Interviewer: The target is a B12-binding domain-containing protein.

Target sequence: MKVVEKVREVNADIVAMSALLTTTMVHQKDVIEALEDIGIRSTVKVMVGGAPVTKEWVKQIGADGYSEDAIGAIKVAKQLLGQ

Starting binder: EPEFRLVSPSSAEVESENITAELEELEDGYRAIIEFEADGFTYVNILTTPKDQKPTVTRSENKVAFAGPADSVLIIKRN

Folding the sequences together gives this model.
Amino acid sequence: MKVVEKVREVNADIVAMSALLTTTMVHQKDVIEALEDIGIRSTVKVMVGGAPVTKEWVKQIGADGYSEDAIGAIKVAKQLLGQ
Amino acid sequence: EPEFRLVSPSSAEVESENITAELEELEDGYRAIIEFEADGFTYVNILTTPKDQKPTVTRSENKVAFAGPADSVLIIKRN
């Protein structure tokens, strides 16, 4: 999976995912599961957003946070890293 | 200082001195990967589109622009 490959490659602190459609929103869960499978889920904060994403979805897939747009995602990401 | 703008879900525009971009055709879509550094962070933006909606990726010396409907993943590392 290209996303997880890049997360490992840069030793990422945060992954923020935005989905257009309910049908593609499920890929956010796939990324989280892949991070768990390779044992790095605990080292990364995962943010999710996009029009179909609800706070219930955040809880269901085990994401760390929610954002409505990209600027908000960057602000929340910086706060999660300790500003 | 480079100005960074993400426009989810349909476009991204990035201006940075250390920017790379690639566009890859997938079996069922396209993937653009835009990597850059700004404000002490490293960013990797991965944009994925459906196969019937090939995105436009435009590159100039210090700027990359992506246009097209896309799911977006932004990967962030504090330098």

All structures and binding effects here are model predictions, not experimental findings.

What does the first step, F4I+L6R, do?

Designer: Predicted binding is about the same, so the starting design remains the current lead. In a binder loop, Ile4 takes over the hydrophobic contact of Phe4 with target Ile74. On strand 1, Arg6 only grazes target Ala70, which Leu6 rests against.

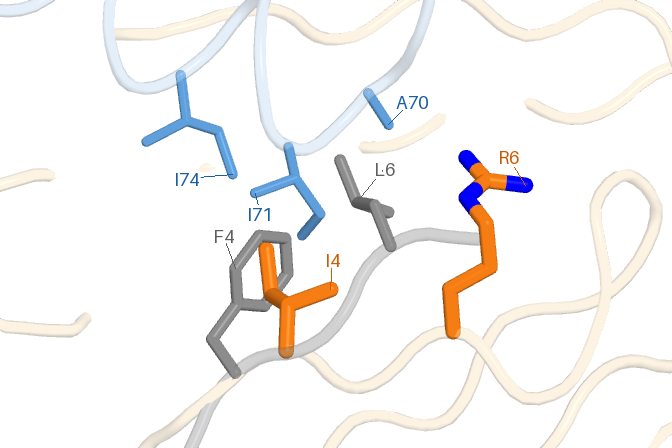
F4I+L6R near target Ala70, Ile71 and Ile74, with the old binder overlaid on the new pose, old side chains gray, new ones orange and target residues blue. These views use one predicted model apiece and draw its polar contacts as dashes; the text goes by what most predictions agree on, which may be fewer bonds.

Interviewer: What about I33T+E35S?

Designer: The modelled interface holds steady. On strand 4, the smaller Thr33 loosens contact with target Lys2 and Lys6, and Ser35 gives up the salt bridge to Lys6. Binder Glu22 and Glu24 gain salt bridges to target Lys2, which may compensate.

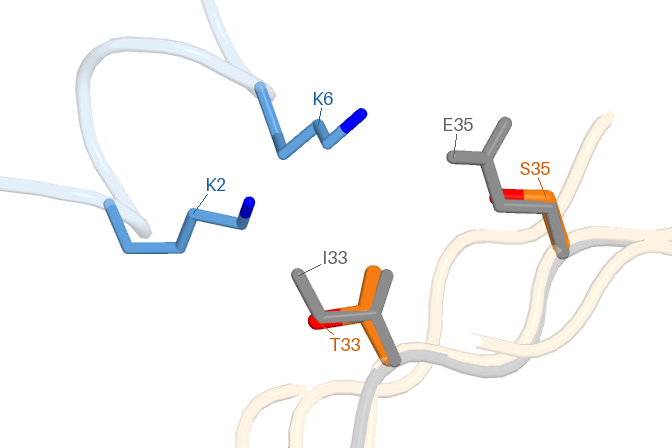
I33T+E35S beside target Lys2 and Lys6.

Interviewer: And L6F+Y43Q?

Designer: This is expected to be a far weaker binder. The pose shifts: Phe6 meets target Met47 and Ala73 instead of Ala70, while position 43, on strand 5, brushes target Val10 instead of Lys78. Binder Ile33 loses target Lys2 and Lys6. Neither swap can be blamed alone.

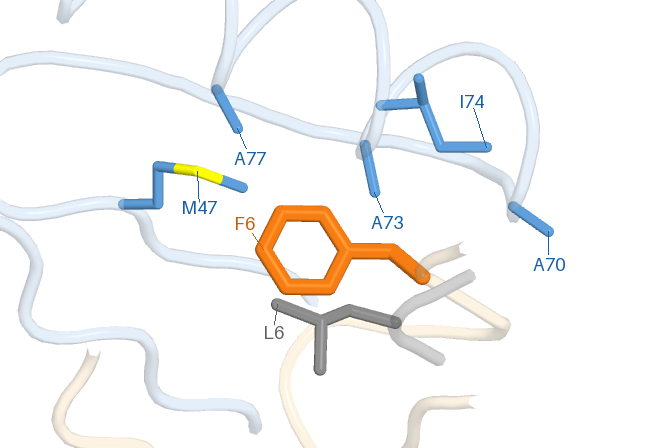
L6F near target Met47, Ala70 and Ala73, with the old binder overlaid on the new pose.

Interviewer: How does F4A+A65S fare?

Designer: The modelled interaction hardly changes. Ala4 gives up most of the ring's contact with target Ile74, suggesting that the ring is dispensable. Position 65, on strand 7, has no lasting target contact either way.

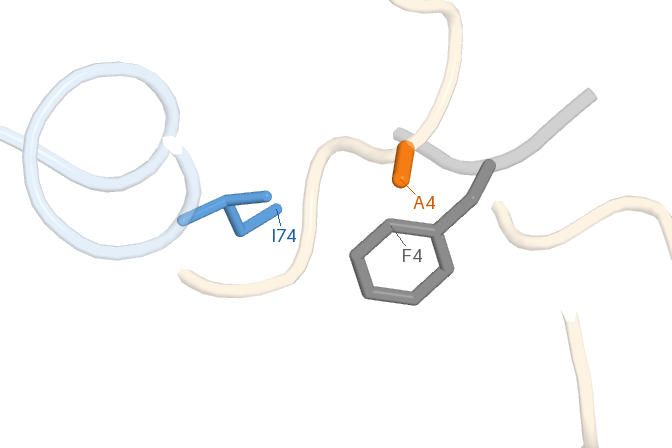
F4A beside target Ile74.

Interviewer: What happens with E61G+P69E?

Designer: The modelled interface improves, and this becomes the current lead. Both swaps lie in loops. Position 61 has no steady partner before or after, and Glu69 skims target Leu20 just as proline does. The contacts don't explain the gain.

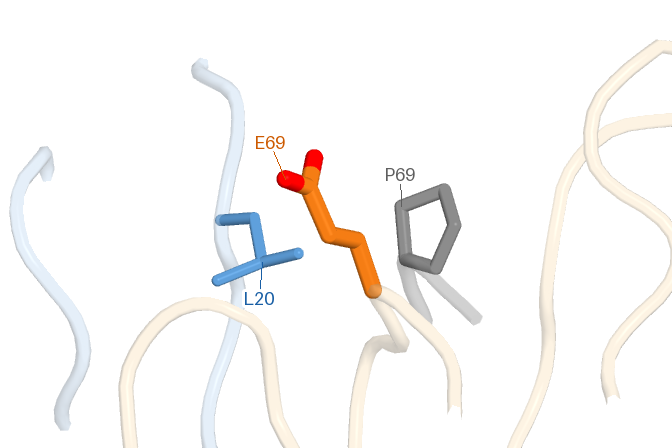
P69E beside target Leu20.

Interviewer: On that background, what does R31F+K77F do?

Designer: The modelled interaction gets weaker. On strand 8, Lys77 forms a salt bridge with target Asp13 and hydrogen-bonds to the target's Asn11 backbone. Phe77 does neither, lying against target Val10 and Ala12. On strand 4, Phe31 keeps contact with target Lys2 and removes a like-charge pairing, but the lost polar bonds may outweigh that relief.

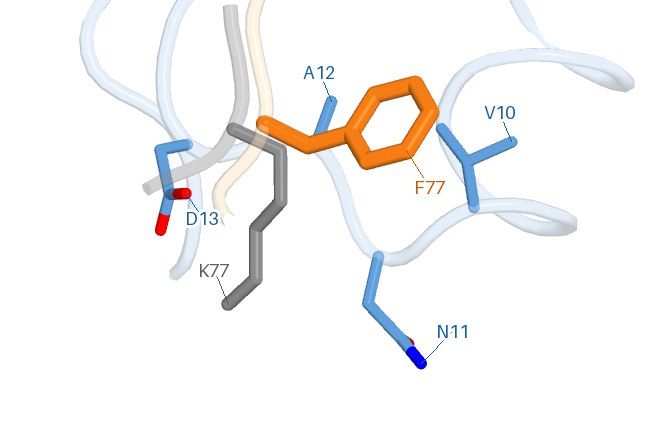
K77F with target Val10, Asn11, Ala12 and Asp13.

Interviewer: And A70L+I76R?

Designer: The modelled interface deteriorates sharply. Loop position 70 still only grazes target Leu20. On strand 8, Arg76 keeps isoleucine's backbone bonds to target Asp13 and Ile14 and adds a salt bridge to Asp13, but brings positive charge near target Lys78. Binder Ile33, Val44 and Ile75 lose target Lys6. A long, charged side chain may fit poorly here, though the swaps aren't separated.

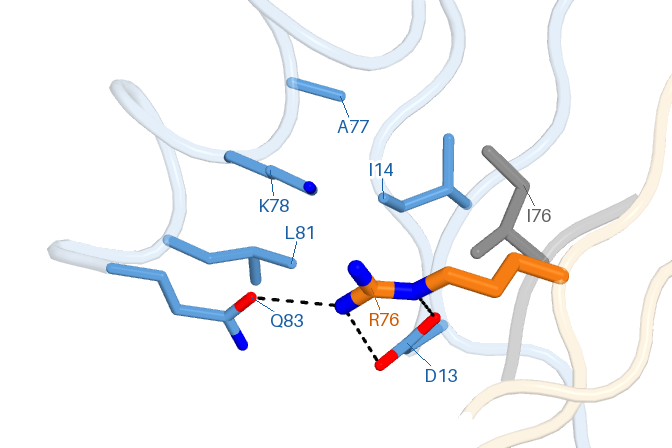
I76R with target Asp13, Ile14, Lys78 and Gln83.

Interviewer: What comes of F41W+V73E?

Designer: Expected binding stays level. On strand 5, Trp41 covers target Lys78 and Leu81 as phenylalanine does, without reaching Gln83. On strand 8, Glu73 keeps valine's contacts with target Val3 and Met17 and adds a hydrogen bond to His27, perhaps offsetting the cost of charge among nonpolar neighbours.

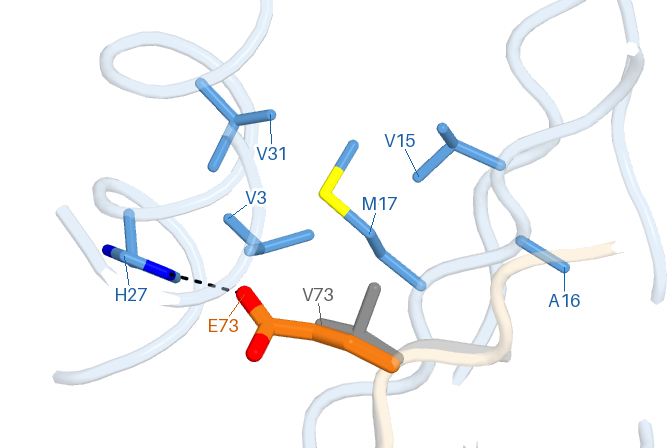
V73E with target Val3, Met17 and His27.

Interviewer: How about L6Q+L74M?

Designer: There is little change in the modelled interface. Gln6 loosens contact with target Ala70. On strand 8, Met74 loses leucine's contact with target Ile74 but keeps the backbone bond to target Ala16, which may matter more.

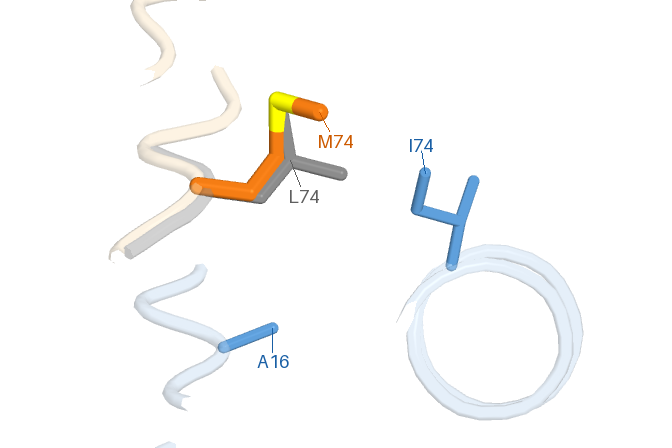
L74M with target Ala16 and Ile74.

Interviewer: And E1G+F4M?

Designer: This is expected to be a stronger binder, and it becomes the current lead. Loop position 1 has no lasting target contact as either residue, and flexible, hydrophobic Met4 replaces the ring against target Ile74. The contacts reveal neither why the design gains nor which swap is responsible.

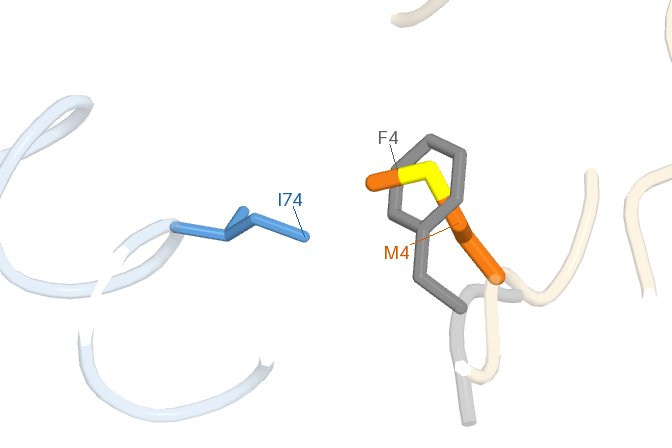
F4M beside target Ile74.

Interviewer: What does L6Q+A65I do from there?

Designer: The modelled interaction is essentially unchanged. Leu6 now only brushes target Ala70, and Gln6 is similarly loose against target Asp69 and Ala70. Position 65 still finds no steady partner.

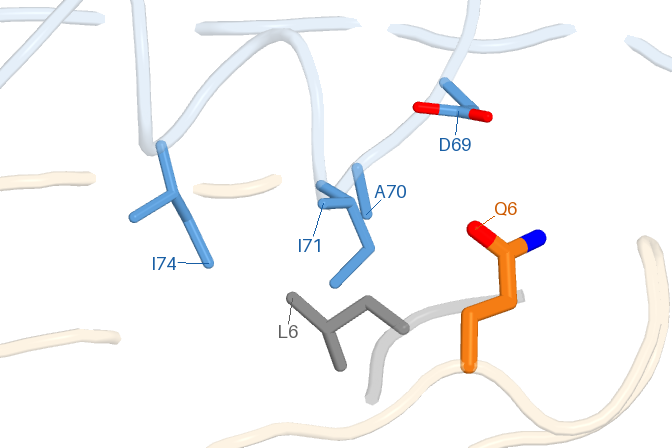
L6Q near target Asp69 and Ala70.

Interviewer: And the pairing L6Q+I33T?

Designer: Predicted binding matches the current lead. Gln6 settles against target Ile71, while Thr33 keeps target Lys2 and loses Lys6. Salt bridges from binder Glu22 and Glu24 to target Lys2 again accompany threonine, possibly making up for its smaller surface.

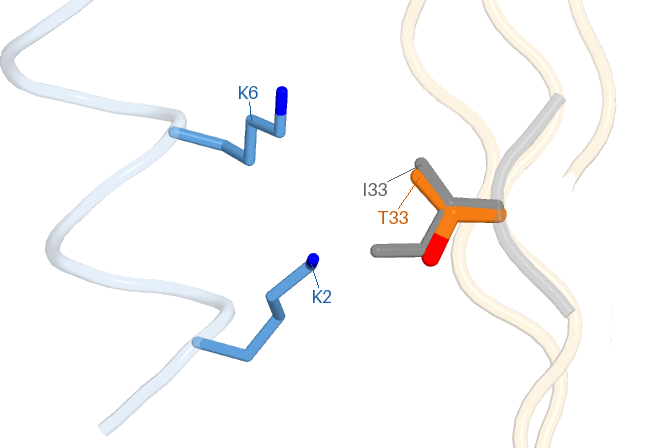
I33T beside target Lys2 and Lys6.

Interviewer: What about S8M+I46W?

Designer: The modelled interface is no better or worse. Loop residue Met8 gains a faint contact with target Ser18. On strand 5, Trp46 keeps isoleucine's contacts with target Val3 and Lys6 and reaches Lys2. However, the pose shifts and binder Arg31 and Ile33 lose their lysine contacts, so the bulk seems to trade one contact for another.

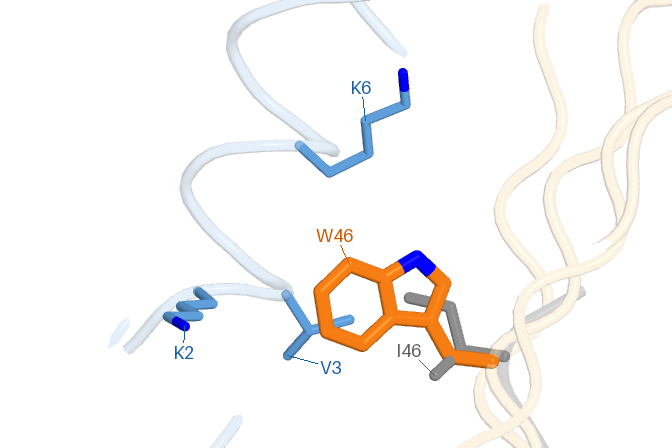
I46W with target Lys2, Val3 and Lys6.

Interviewer: How does P9I+D71H turn out?

Designer: The modelled interaction gets much weaker. On strand 8, Asp71 sits against target Ala19 and hydrogen-bonds to Thr24 and the Leu20 backbone. His71 merely rests on target Thr24. Loop position 9 moves from target Leu20 to Ala70, and binder Glu35 loses its salt bridge. Losing aspartate's hydrogen bonds is a plausible cause, though losing the rigid proline may contribute.

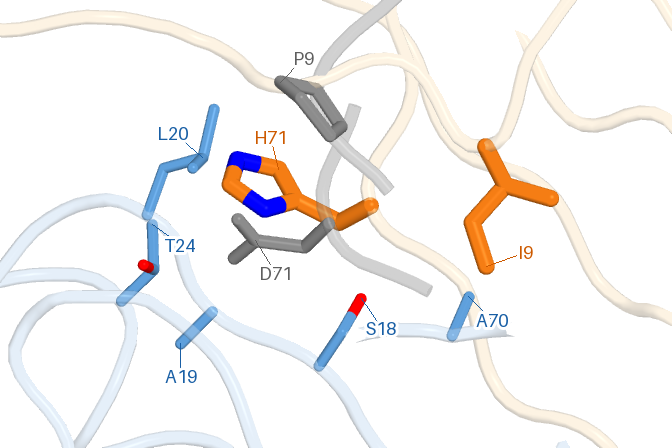
P9I+D71H with target Ala19, Leu20, Thr24 and Ala70.

Interviewer: And L6Q+T42S?

Designer: Expected binding scarcely moves. Gln6 drops leucine's faint contact with target Ala70, and position 42, on strand 5, has no steady target contact before or after.

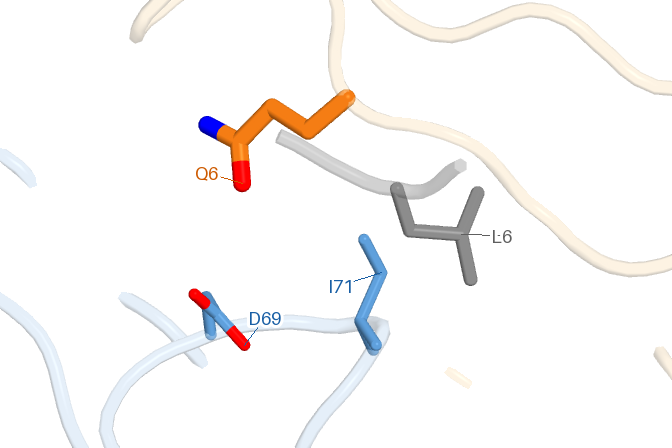
L6Q near target Asp69 and Ile71, with the old binder overlaid on the new pose.

Interviewer: What does Y43Q+V44E bring?

Designer: The modelled interface deteriorates. Gln43 keeps tyrosine's contact with target Ile74. Next door, Glu44 adds a salt bridge to valine's contact with target Lys6, but binder Ile33, Glu35 and Ile46 all lose that lysine. The new charge may compete with its existing partners. Y43Q also appears in an earlier losing step, so it could share the blame.

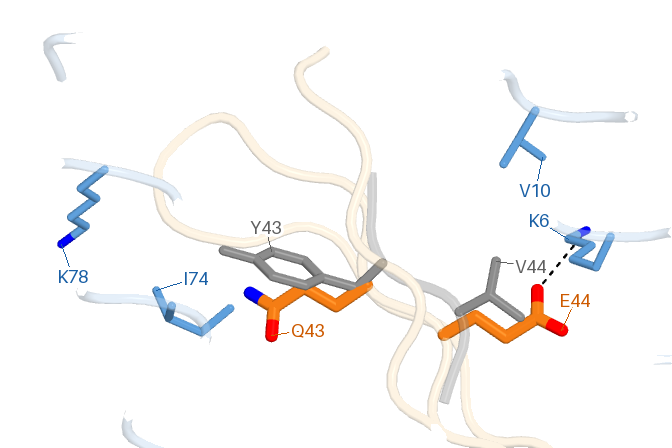
Y43Q+V44E with target Lys6, Val10, Ile74 and Lys78.

Interviewer: How about I33L+K77R?

Designer: The modelled interaction holds its strength. Leu33 keeps target Lys6 but loses Lys2. Unlike phenylalanine, Arg77 preserves the salt bridge to target Asp13 and the hydrogen bond to Asn11, suggesting that this position suits a positively charged donor.

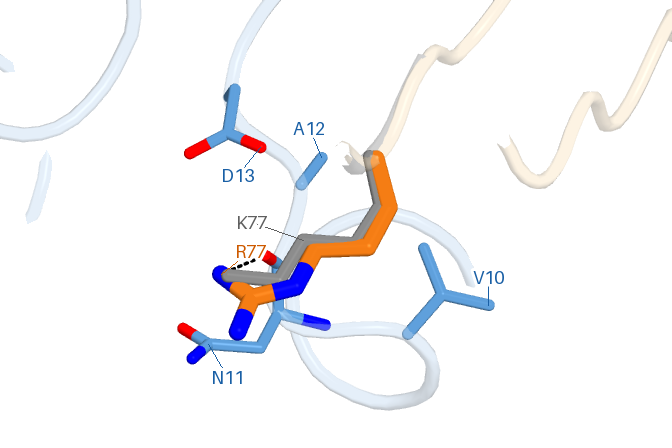
K77R with target Asn11, Ala12 and Asp13.

Interviewer: And I46E+L74F?

Designer: A weaker binder is expected. Ile46 nestles against target Val3 and Lys6, whereas Glu46 only skims Lys2 and Val3, and binder Arg31 and Ile33 lose their lysine contacts. Phe74 keeps leucine's contacts with target Ala16 and Ile74, so lost hydrophobic contact at position 46 seems the likelier cause.

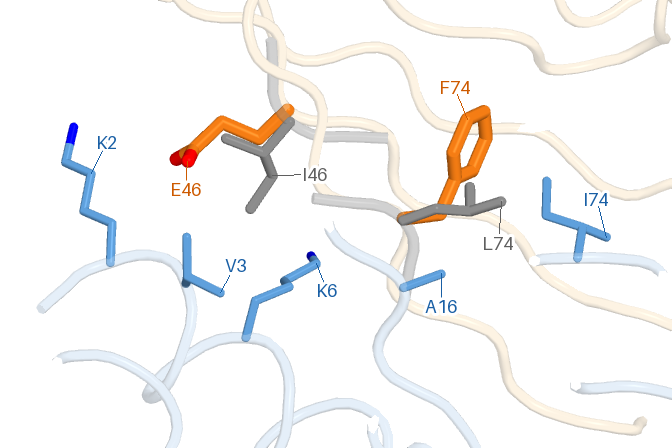
I46E+L74F with target Lys2, Val3, Lys6, Ala16 and Ile74.

Interviewer: Which design is best overall?

Designer: The one carrying E1G+F4M+E61G+P69E. It is expected to be a stronger binder than the start, and its interface is predicted with confidence.

Final sequence: GPEMRLVSPSSAEVESENITAELEELEDGYRAIIEFEADGFTYVNILTTPKDQKPTVTRSGNKVAFAGEADSVLIIKRN

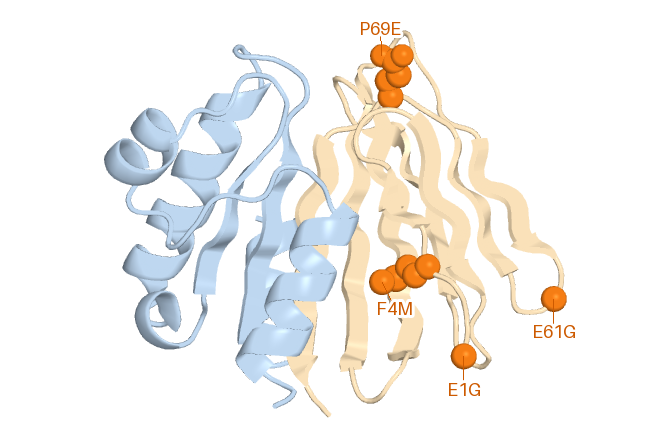
The final complex, with the target pale blue, the binder pale orange and side chains that differ from the start as orange spheres.

Interviewer: What does this target want from a binder?

Designer: The predictions favor a strand that pairs with the target's own, through backbone bonds from binder positions 72, 74 and 76 to target Ser18, Ala16, Ile14 and Asp13. Polar side chains secure its ends: aspartate at 71 for target Leu20 and Thr24, and lysine or arginine at 77 for target Asn11 and Asp13.

Alongside, they favor hydrophobic residues at binder positions 44, 46 and 75 against the target helix bearing Val3, Lys6 and Val7. An aromatic at 41 covers target Lys78, and Met4 and Tyr43 meet target Ile74. Binder positions 4, 6 and 33 tolerate several alternatives, while the gains come from loop swaps that the contacts don't explain.

The predictions disfavor designs with charge at binder positions 44, 46 or 76, histidine at 71, phenylalanine at 6 or 77, or glutamine at 43, although each warning rests on paired swaps. A new salt bridge is no guarantee of improvement when neighbouring contacts disappear.